Q: A loop phenylalanine stands out among the many charged residues at this site on an acetyltransferase from Bacillota.

The target sequence is: MKIRNACKEDAQQLIAIYASYVEKTAITFEYQVPSLEEFEERIEKTKQKFPYLVAEEEGILQGYAYASVYYNHAAYDWTVELSIYIKEEARGKHIGSQLYASLERNLQEAGFVNLLVCIALPNNASLTFHKKHGYEQVAHFKKVGYKFDKWYDIVWMQKRLLD

The starting minibinder, which meets it with two helices, is: GEYDSPYERRKRRRERRAELRRTRRFLRYWQRQLRDFRNAPGPRTEQTEKEERSIEEIIENKKRRIRELEEEDRRDNADGDDDDR

A model of the two together, with the target as the first chain:
């Protein structure tokens, strides 16, 4: 298995991974699967400022992870939000751990300090995963996301790369 | 507008300097990534060439943006903005 920077040509396979999360879960609050062109543009825009990584095994993408802006203000220039999506049949194979290890290393090399994750509840798998990787819950917002005719809580988890 | 207050000029300068700092940081990061990529063992394939071109394009974009910001800084100084901090 290889972890590498994403390219826009990866978008077709990444949409297939992301689409199941959009259509079946509240793990993302996005309502519609983006088009191929929109997904390509998201990859290219994100790479201008942040690492965007894919896990590949013999040409087949198993998952991806990237960082994005937490809040557009200079005081937050050292803070990012992380996102990770793993192909369903690839879960439990340490792919998420390897993606996050590489993503965190790249972010540290780029000078970032604060890593934030926003998790819609319920999602015990994500909570357990992030706790094992050194993230701590720092906030709980009640009923702030709406999808599938339901309200969802979110939690924020944080890891600092310094201290 | 047509008329800049001293406050608005200082704010614009601070914001430009923050963007310049961020862009220089990202440029150094991607330059290290490119160096490490070129030095990595293994065969050169169509995929590795795509990855390399992608990094090179990002580097060129950052260099261009830095030049733009530096030119804006020179223009603001040439307009007689003496308020350095």
């Amino acid at each position: 298995m290889k972890i590498r920077n994403a390219c826009k040509e990866d978008a077709q396979q990444l949409i297939a991974i992301y689409a199941s999360y959009v259509e079946k879960t509240a793990i993302t609050f996005e309502y519609q699967v983006p088009s191929l062109e929109e997904f390509e543009e998201r990859i290219e825009k994100t790479k201008q400022k942040f690492p965007y990584l894919v896990a590949e095994e013999e040409g087949i993408l198993q998952g991806y992870a990237y960082a994005s802006v937490y809040y557009n203000h200079a005081a937050y220039d050292w803070t990012v939000e992380l996102s990770i999506y793993i192909k369903e049949e690839a879960r439990g194979k340490h792919i998420g751990s390897q993606l996050y290890a590489s993503l965190e290393r790249n972010l540290q090399e780029a000078g970032f300090v604060n890593l934030l994750v926003c998790i819609a509840l319920p999602n015990n798998a994500s909570l357990t995963f992030h706790k094992k990787h050194g993230y701590e819950q720092v906030a709980h917002f009640k009923k702030v996301g709406y999808k599938f005719d339901k309200w969802y809580d979110i939690v924020w988890m944080q890891k600092r790369l310094l201290d | 507008g047509e008329y800049d207050s001293p406050y608005e000029r200082r704010k614009r300068r601070r914001e430009r300097r923050a963007e310049l700092r961020r862009t220089r940081r990202f440029l150094r990061y991607w330059q290290r990534q490119l160096r490490d990529f070129r030095n990595a063992p293994g065969p050169r394939t169509e995929q590795t060439e795509k990855e390399e071109r992608s990094i090179e394009e990002i580097i060129e974009n950052k260099k261009r943006r830095i030049r733009e910001l530096e030119e804006e800084d020179r223009r603001d100084n040439a307009d007689g903005d003496d308020d350095d901090r």

How are mutations in this binder judged?

A: Each variant is compared with the current lead, initially the starting design. All structures and effects on binding are computed, and none has been checked by experiment.

Q: What does Arg22→Met + Phe26→Val + Gln33→Ile + Ile55→Gly do?

A: In the binder's first helix, Arg22 forms a salt bridge with target Asp77, Phe26 rests against target Lys49 and Phe112, and Gln33 hydrogen-bonds to target Asn106. Ile55, in the second helix, grazes target Asn5. The predicted effect is negative. No reliable bound arrangement emerges, and no single mutation can be blamed.

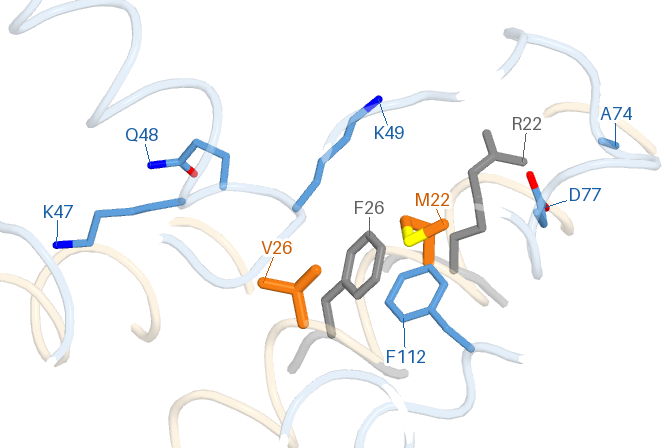
Phe26→Val and Arg22→Met near target Lys49, Asp77 and Phe112, with old side chains gray, new ones orange and target residues blue. Dashes in these pictures mark polar contacts in a single prediction; a bond that most other predictions lack is treated as absent in the text.

Q: What about Phe26→His + Glu46→Lys + Arg67→Ala + Arg85→Gln?

A: Of these, only Phe26 has steady target contacts, with Lys49 and Phe112. Predicted affinity decreases, and the binder's placement becomes uncertain. A more polar ring at 26 may contribute, though the charge changes could also matter.

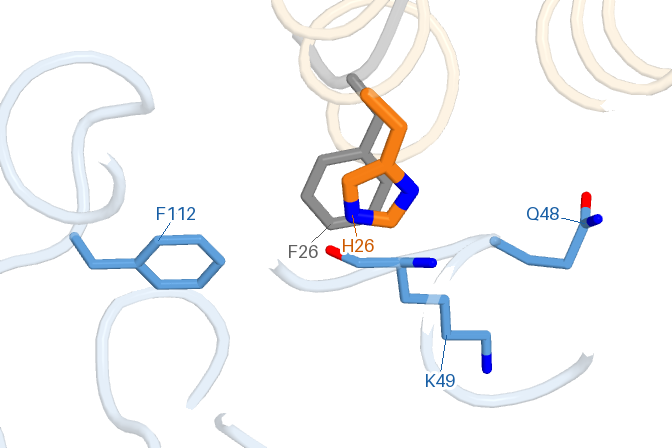
Phe26→His beside target Gln48, Lys49 and Phe112.

Q: And Ala18→Lys + Phe26→Gln + Lys50→Arg + Ser54→Asn?

A: Besides Phe26, this replaces Ala18, which skims target Ala74 and Asp77, and two second-helix residues: Lys50, against target Glu9, and Ser54, hydrogen-bonded to target Lys47. The result is a predicted loss. The modelled complex is too uncertain to explain it, and the starting design stays.

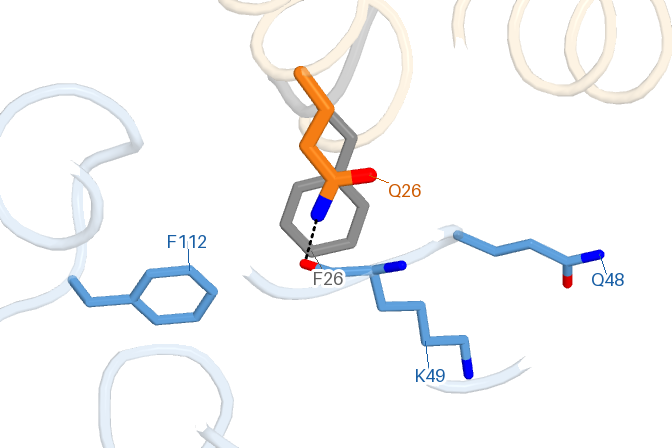
Phe26→Gln beside target Gln48, Lys49 and Phe112.

Q: What does Lys50→Arg do alone?

A: The lysine lies against Glu9, in a target helix. Predicted binding is improved, and this variant becomes the current lead. Arg50 keeps that contact, while binder Glu51 loses its salt bridge to target Arg4. Arginine's broad positive group may suit the acidic neighbour, but the contacts do not clearly explain the gain.

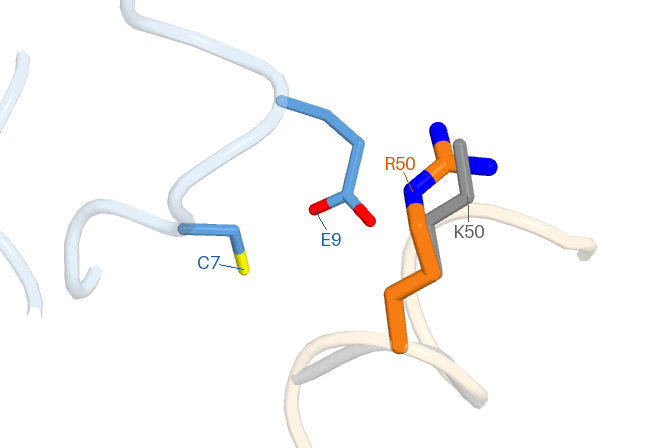
Lys50→Arg with target Cys7 and Glu9.

Q: How does Ala40→Gly fare?

A: Ala40 sits in the loop between the binder's helices, without lasting target contact. Predicted binding is essentially unchanged. Glycine does not engage the target either, and the mutation is not kept.

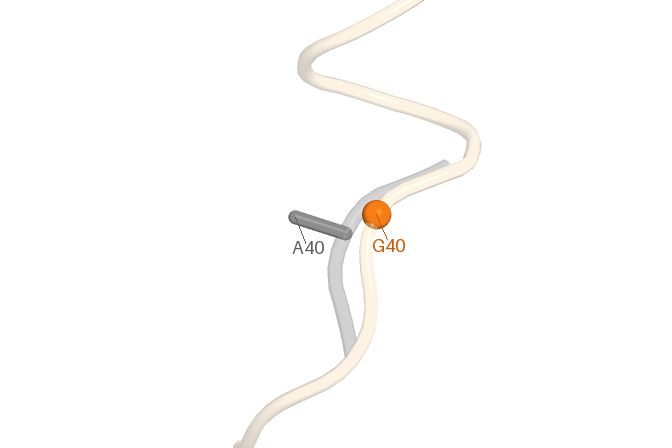
Ala40→Gly, with no target residue close enough to draw.

Q: What happens with Tyr29→Arg?

A: Tyr29, in the first helix, lies across Asn106, Glu109 and Ala110 of a target helix. There is a large predicted loss, with no dependable docking of the binder. The aromatic ring probably supplies a flat packing surface that arginine cannot replace, even with a glutamate nearby. Tyr29 stays.

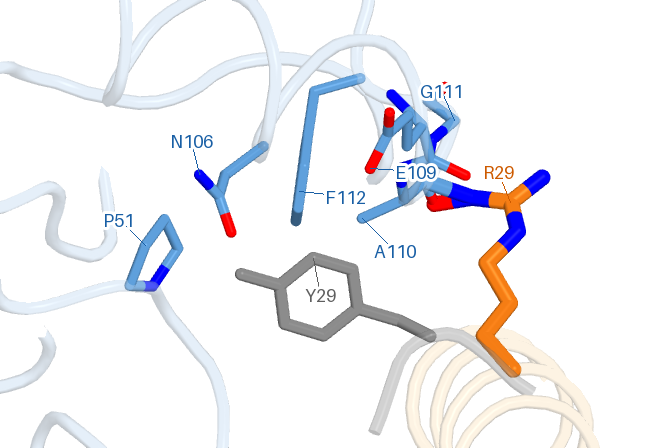
Tyr29→Arg near target Asn106, Glu109 and Ala110.

Q: And Phe26→Met?

A: The binder's phenylalanine touches Lys49 and Phe112 of the target. Predicted affinity increases greatly, making this the current lead. Met26 keeps the Lys49 contact. Binder Arg25 now meets target Phe112, binder Gln33 hydrogen-bonds to target Asn5, and binder Ile58 reaches target Gln48, although binder Tyr29 leaves target Glu109. A flexible nonpolar chain may let both helices settle better than a rigid ring does.

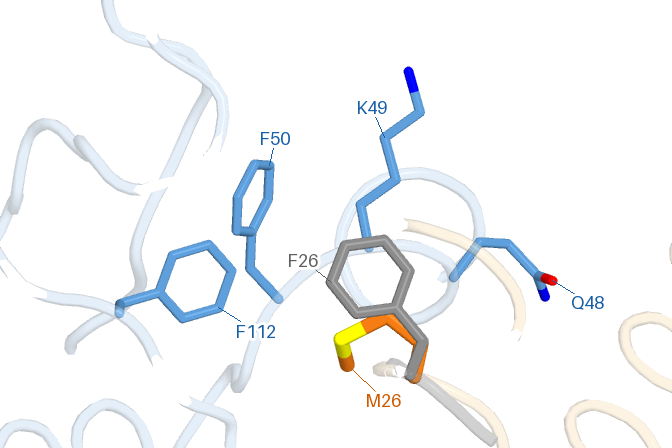
Phe26→Met among target Gln48, Lys49, Phe50 and Phe112.

Q: What comes of Glu2→Arg + Ile58→Val + Glu60→Ala + Lys62→Leu?

A: Glu2 and Glu60 have no stable target partners. In the second helix, Ile58 touches target Lys47 and Gln48, and Lys62 both touches and hydrogen-bonds to Gln48. The combination is expected to enhance affinity, and all four mutations carry forward. Val58 and Leu62 preserve the packing without those hydrogen bonds, while binder Met26 gains target Phe50 and binder Ser54 gains target Cys7. Nonpolar packing seems sufficient here, but the credit cannot be divided.

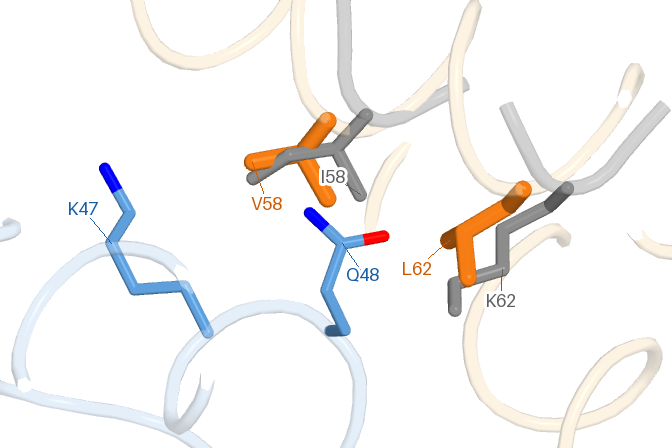
Ile58→Val and Lys62→Leu beside target Lys47 and Gln48.

Q: What about Asn39→Gln + Gln47→Arg + Arg50→Ile + Val58→Ile?

A: Asn39 makes no steady contact, and Gln47 brushes target Arg4, Cys7 and Glu56. Arg50 meets target Glu9, and Val58 meets target Lys47 and Gln48. Predicted binding is reduced, so the current lead stands. Arg47 puts positive charge beside target Arg4, Ile50 trades Glu9 for Cys7, and Ile58 loses Gln48. The salt bridge from binder Glu51 to Arg4, present again in the current lead, also goes. Charge repulsion is one plausible contributor.

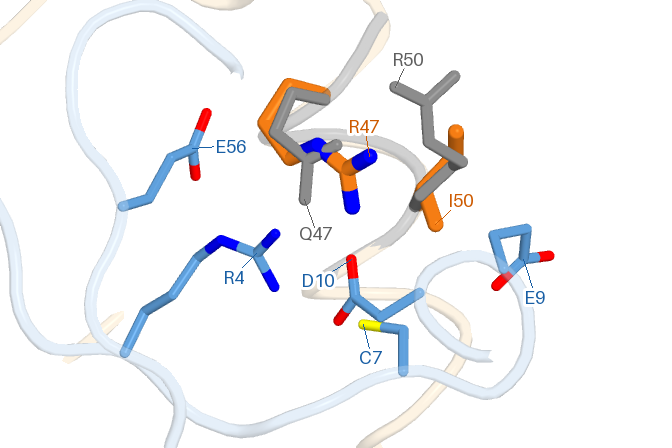
Gln47→Arg and Arg50→Ile near target Arg4, Cys7 and Glu9.

Q: How does Met26→Tyr compare?

A: Met26 nestles against target Lys49, Phe50 and Phe112. The predicted effect is negative, and methionine stays. Tyrosine spreads over target Gln48, Lys49, Phe50, Pro51 and Ala110 and hydrogen-bonds to the Phe50 backbone. However, binder Arg21 loses its packing with target Trp78, as does binder Arg25 with target Ala110 and Phe112. The ring seems to gain contacts at its neighbours' expense.

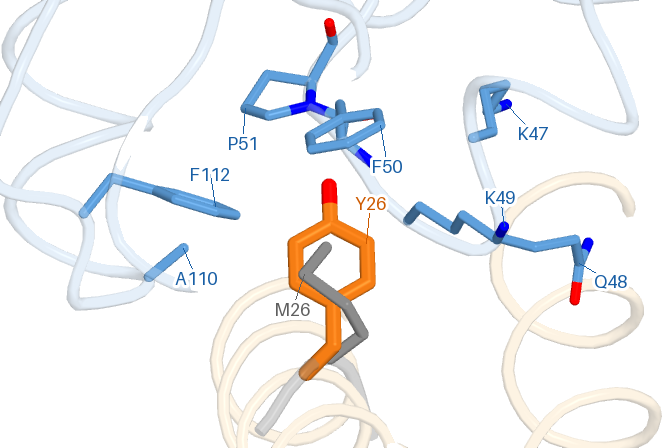
Met26→Tyr among target Lys49, Phe50, Pro51 and Phe112.

Q: What does Arg25→Ala do?

A: Arg25 hydrogen-bonds to the backbone of target Asp77 and leans on target Ala110 and Phe112. Predicted affinity stays about level, and the current lead is retained. Alanine only grazes Ala110, while binder Tyr29 shifts from target Pro51 to Glu109 and binder Gln33 bonds to target Asn106. Those adjustments may compensate, or the arginine may contribute less than its contacts suggest.

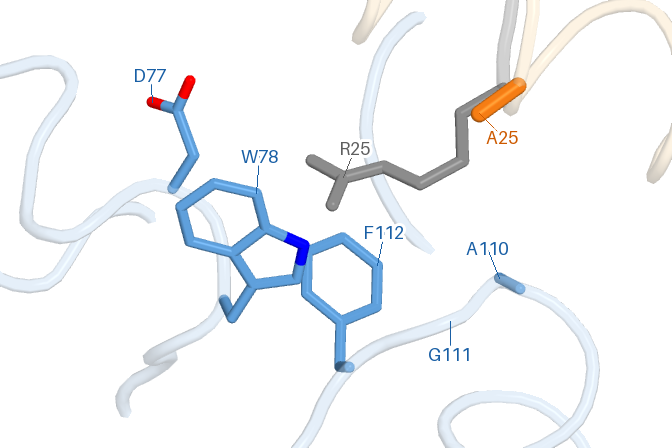
Arg25→Ala near target Asp77, Ala110 and Phe112.

Q: And Gln47→His?

A: Gln47 makes only glancing contact with target Arg4, Cys7 and Glu56. This mutation is expected to reduce affinity and is dropped. Histidine lies against Arg4 and hydrogen-bonds to it and to Glu56, both in target strands. These added contacts do not explain the loss.

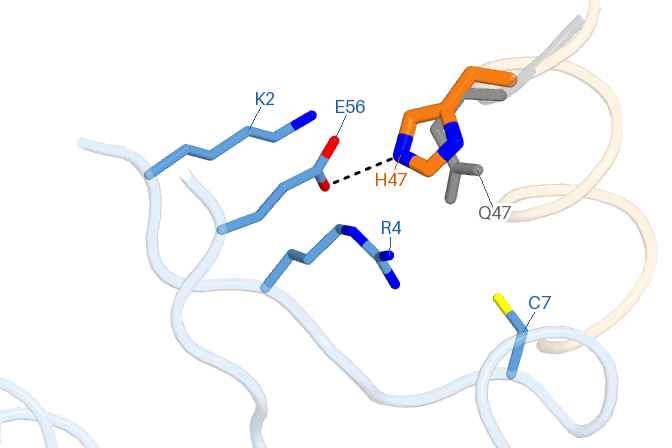
Gln47→His with target Lys2, Arg4, Cys7 and Glu56.

Q: What happens with Arg2→Glu + Met26→Phe + Glu57→Ser + Val58→Thr?

A: Arg2 has no regular target partner, and Met26 touches target Lys49, Phe50 and Phe112. Glu57 sits near the like-charged target Glu44, and Val58 rests on target Lys47 and Gln48. Predicted affinity decreases, so none is kept. Ser57 removes the like-charge pairing, but Thr58 scarcely reaches its partners. Phe26 spreads out as tyrosine does, with the same packing losses at binder Arg21 and Arg25. Either the ring or the polar threonine could contribute.

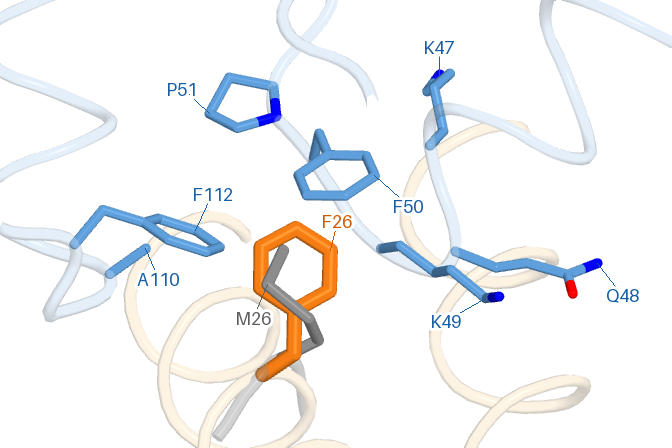
Met26→Phe among target Lys49, Phe50, Pro51 and Phe112.

Q: How does Ala18→His fare?

A: Ala18, in the first helix, lightly touches target loop residues Ala74 and Asp77. The predicted effect is about neutral, and alanine stays. Histidine makes fuller contact with Ala74, which apparently adds little at this edge of the site.

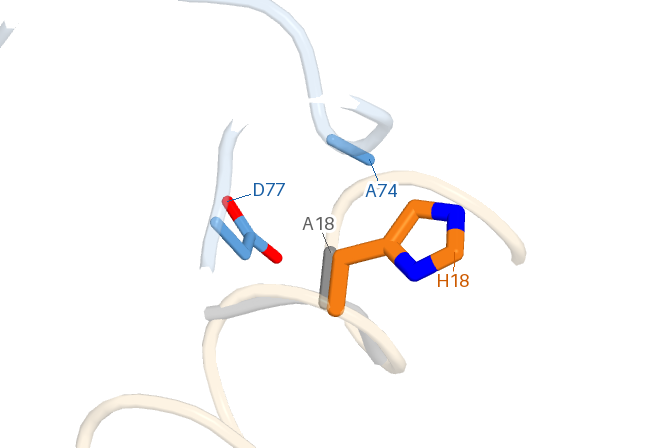
Ala18→His beside target Ala74 and Asp77.

Q: What about Met26→His?

A: The methionine lies against target Lys49, Phe50 and Phe112. Predicted binding is sharply reduced, and the current lead holds. Histidine touches Lys49 and hydrogen-bonds to the target backbone at Gln48 and Lys49, but loses both phenylalanines. Polar bonds appear to be a poor substitute for nonpolar packing here.

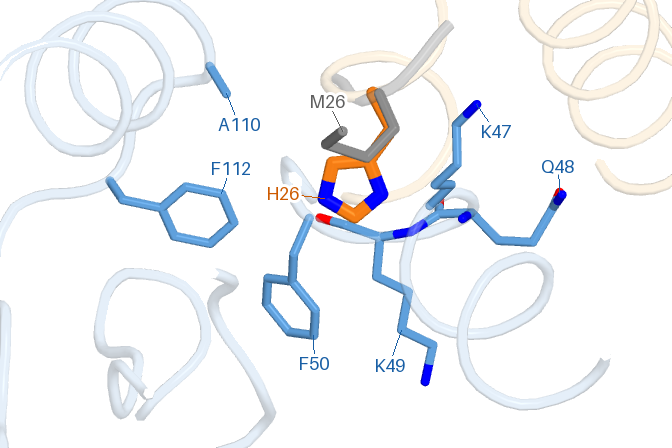
Met26→His near target Gln48, Lys49, Phe50 and Phe112.

Q: And Arg21→Pro + Arg25→Trp + Arg50→Met + Leu62→Tyr?

A: Arg21 forms a salt bridge with target Asp77 and touches target Trp78, while Arg25 contacts target Asp77, Ala110 and Phe112. Arg50 meets target Glu9, and Leu62 meets target Gln48. The predicted loss is large, and the variant is set aside. No trustworthy complex emerges. Proline could disrupt the first helix as well as removing a salt bridge, but its effect is not isolated.

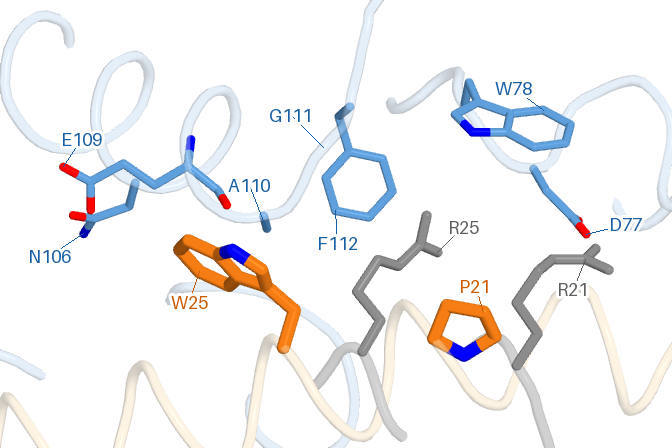
Arg25→Trp and Arg21→Pro near target Asp77, Trp78, Ala110 and Phe112.

Q: What comes of Met26→His + Glu56→Leu + Val58→Ile + Arg85→Gln?

A: Binder Glu56 and Arg85 lack steady contacts. Met26 touches target Lys49, Phe50 and Phe112, and Val58 touches target Lys47 and Gln48. The predicted effect is strongly negative, so nothing carries forward. Ile58 keeps its partners, but His26 again exchanges the phenylalanines for backbone hydrogen bonds, and binder Glu51 loses its bridge to target Arg4. Given its effect alone, the histidine is probably the main cause.

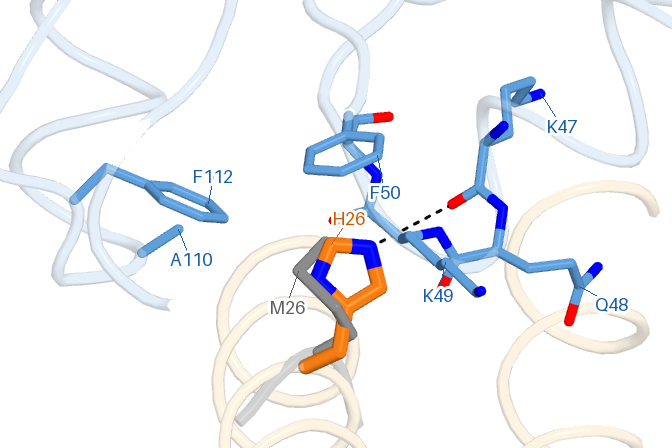
Met26→His with target Gln48, Lys49, Phe50 and Phe112.

Q: What does Ile55→Leu do?

A: Ile55 just reaches Asn5, in a target strand. Predicted binding is about the same, and isoleucine stays. Leucine makes an equally faint contact, so the difference in branching probably matters little.

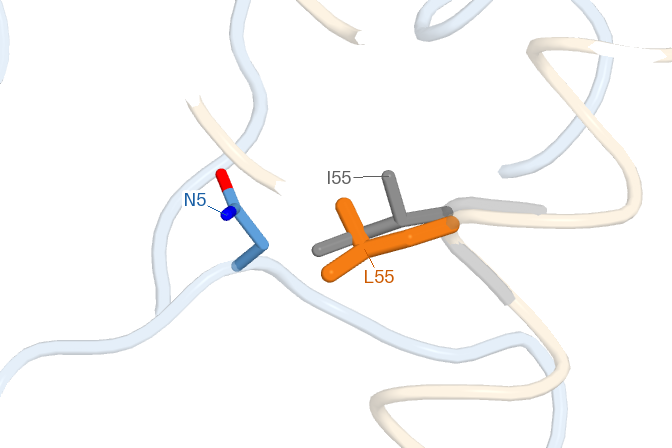
Ile55→Leu beside target Asn5.

Q: Which design is best overall?

A: It is the current lead, carrying Glu2→Arg + Phe26→Met + Lys50→Arg + Ile58→Val + Glu60→Ala + Lys62→Leu. It shows a large predicted gain over the start, and its interface is modelled with confidence.

Its sequence is: GRYDSPYERRKRRRERRAELRRTRRMLRYWQRQLRDFRNAPGPRTEQTEREERSIEEVIANLKRRIRELEEEDRRDNADGDDDDR

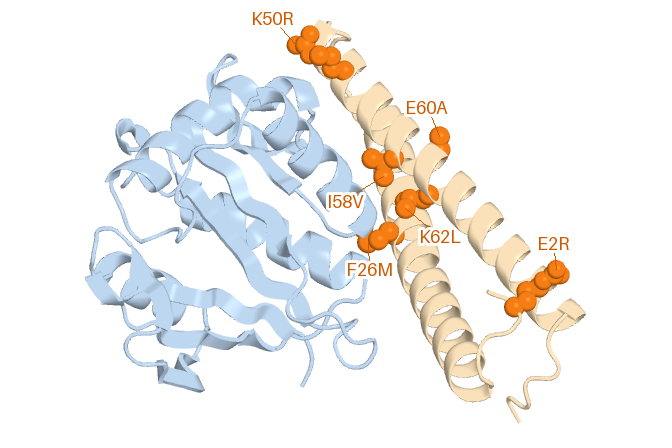
The whole final complex, with the target pale blue, the binder pale orange and side chains that differ from the start as orange spheres.

Q: What does this target want from a binder?

A: The predictions favor a flexible nonpolar side chain at binder position 26, where methionine meets target Lys49, Phe50 and Phe112. They also favor keeping the ring of Tyr29 against target Pro51, Asn106 and Ala110, and arginine over lysine at 50, beside target Glu9. Nonpolar Val58 and Leu62 suit the target's Lys47 and Gln48 patch, though their support comes only from combined mutations.

Around these, the model pairs binder Arg21 and Arg22 with target Asp77, binder Glu51 with target Lys2 and Arg4, and binder Arg53 with target Glu9, while binder Trp30 rests on target Asn5 and Lys47. None of these is tested alone. Binder positions 18, 25, 40 and 55 tolerate the single mutations tried.

The predictions argue against rings at 26, especially histidine, against arginine at 29, and against histidine or possibly positive charge at 47, near target Arg4. They favor side chains that fit alongside their neighbours over ones that merely add contacts or hydrogen bonds.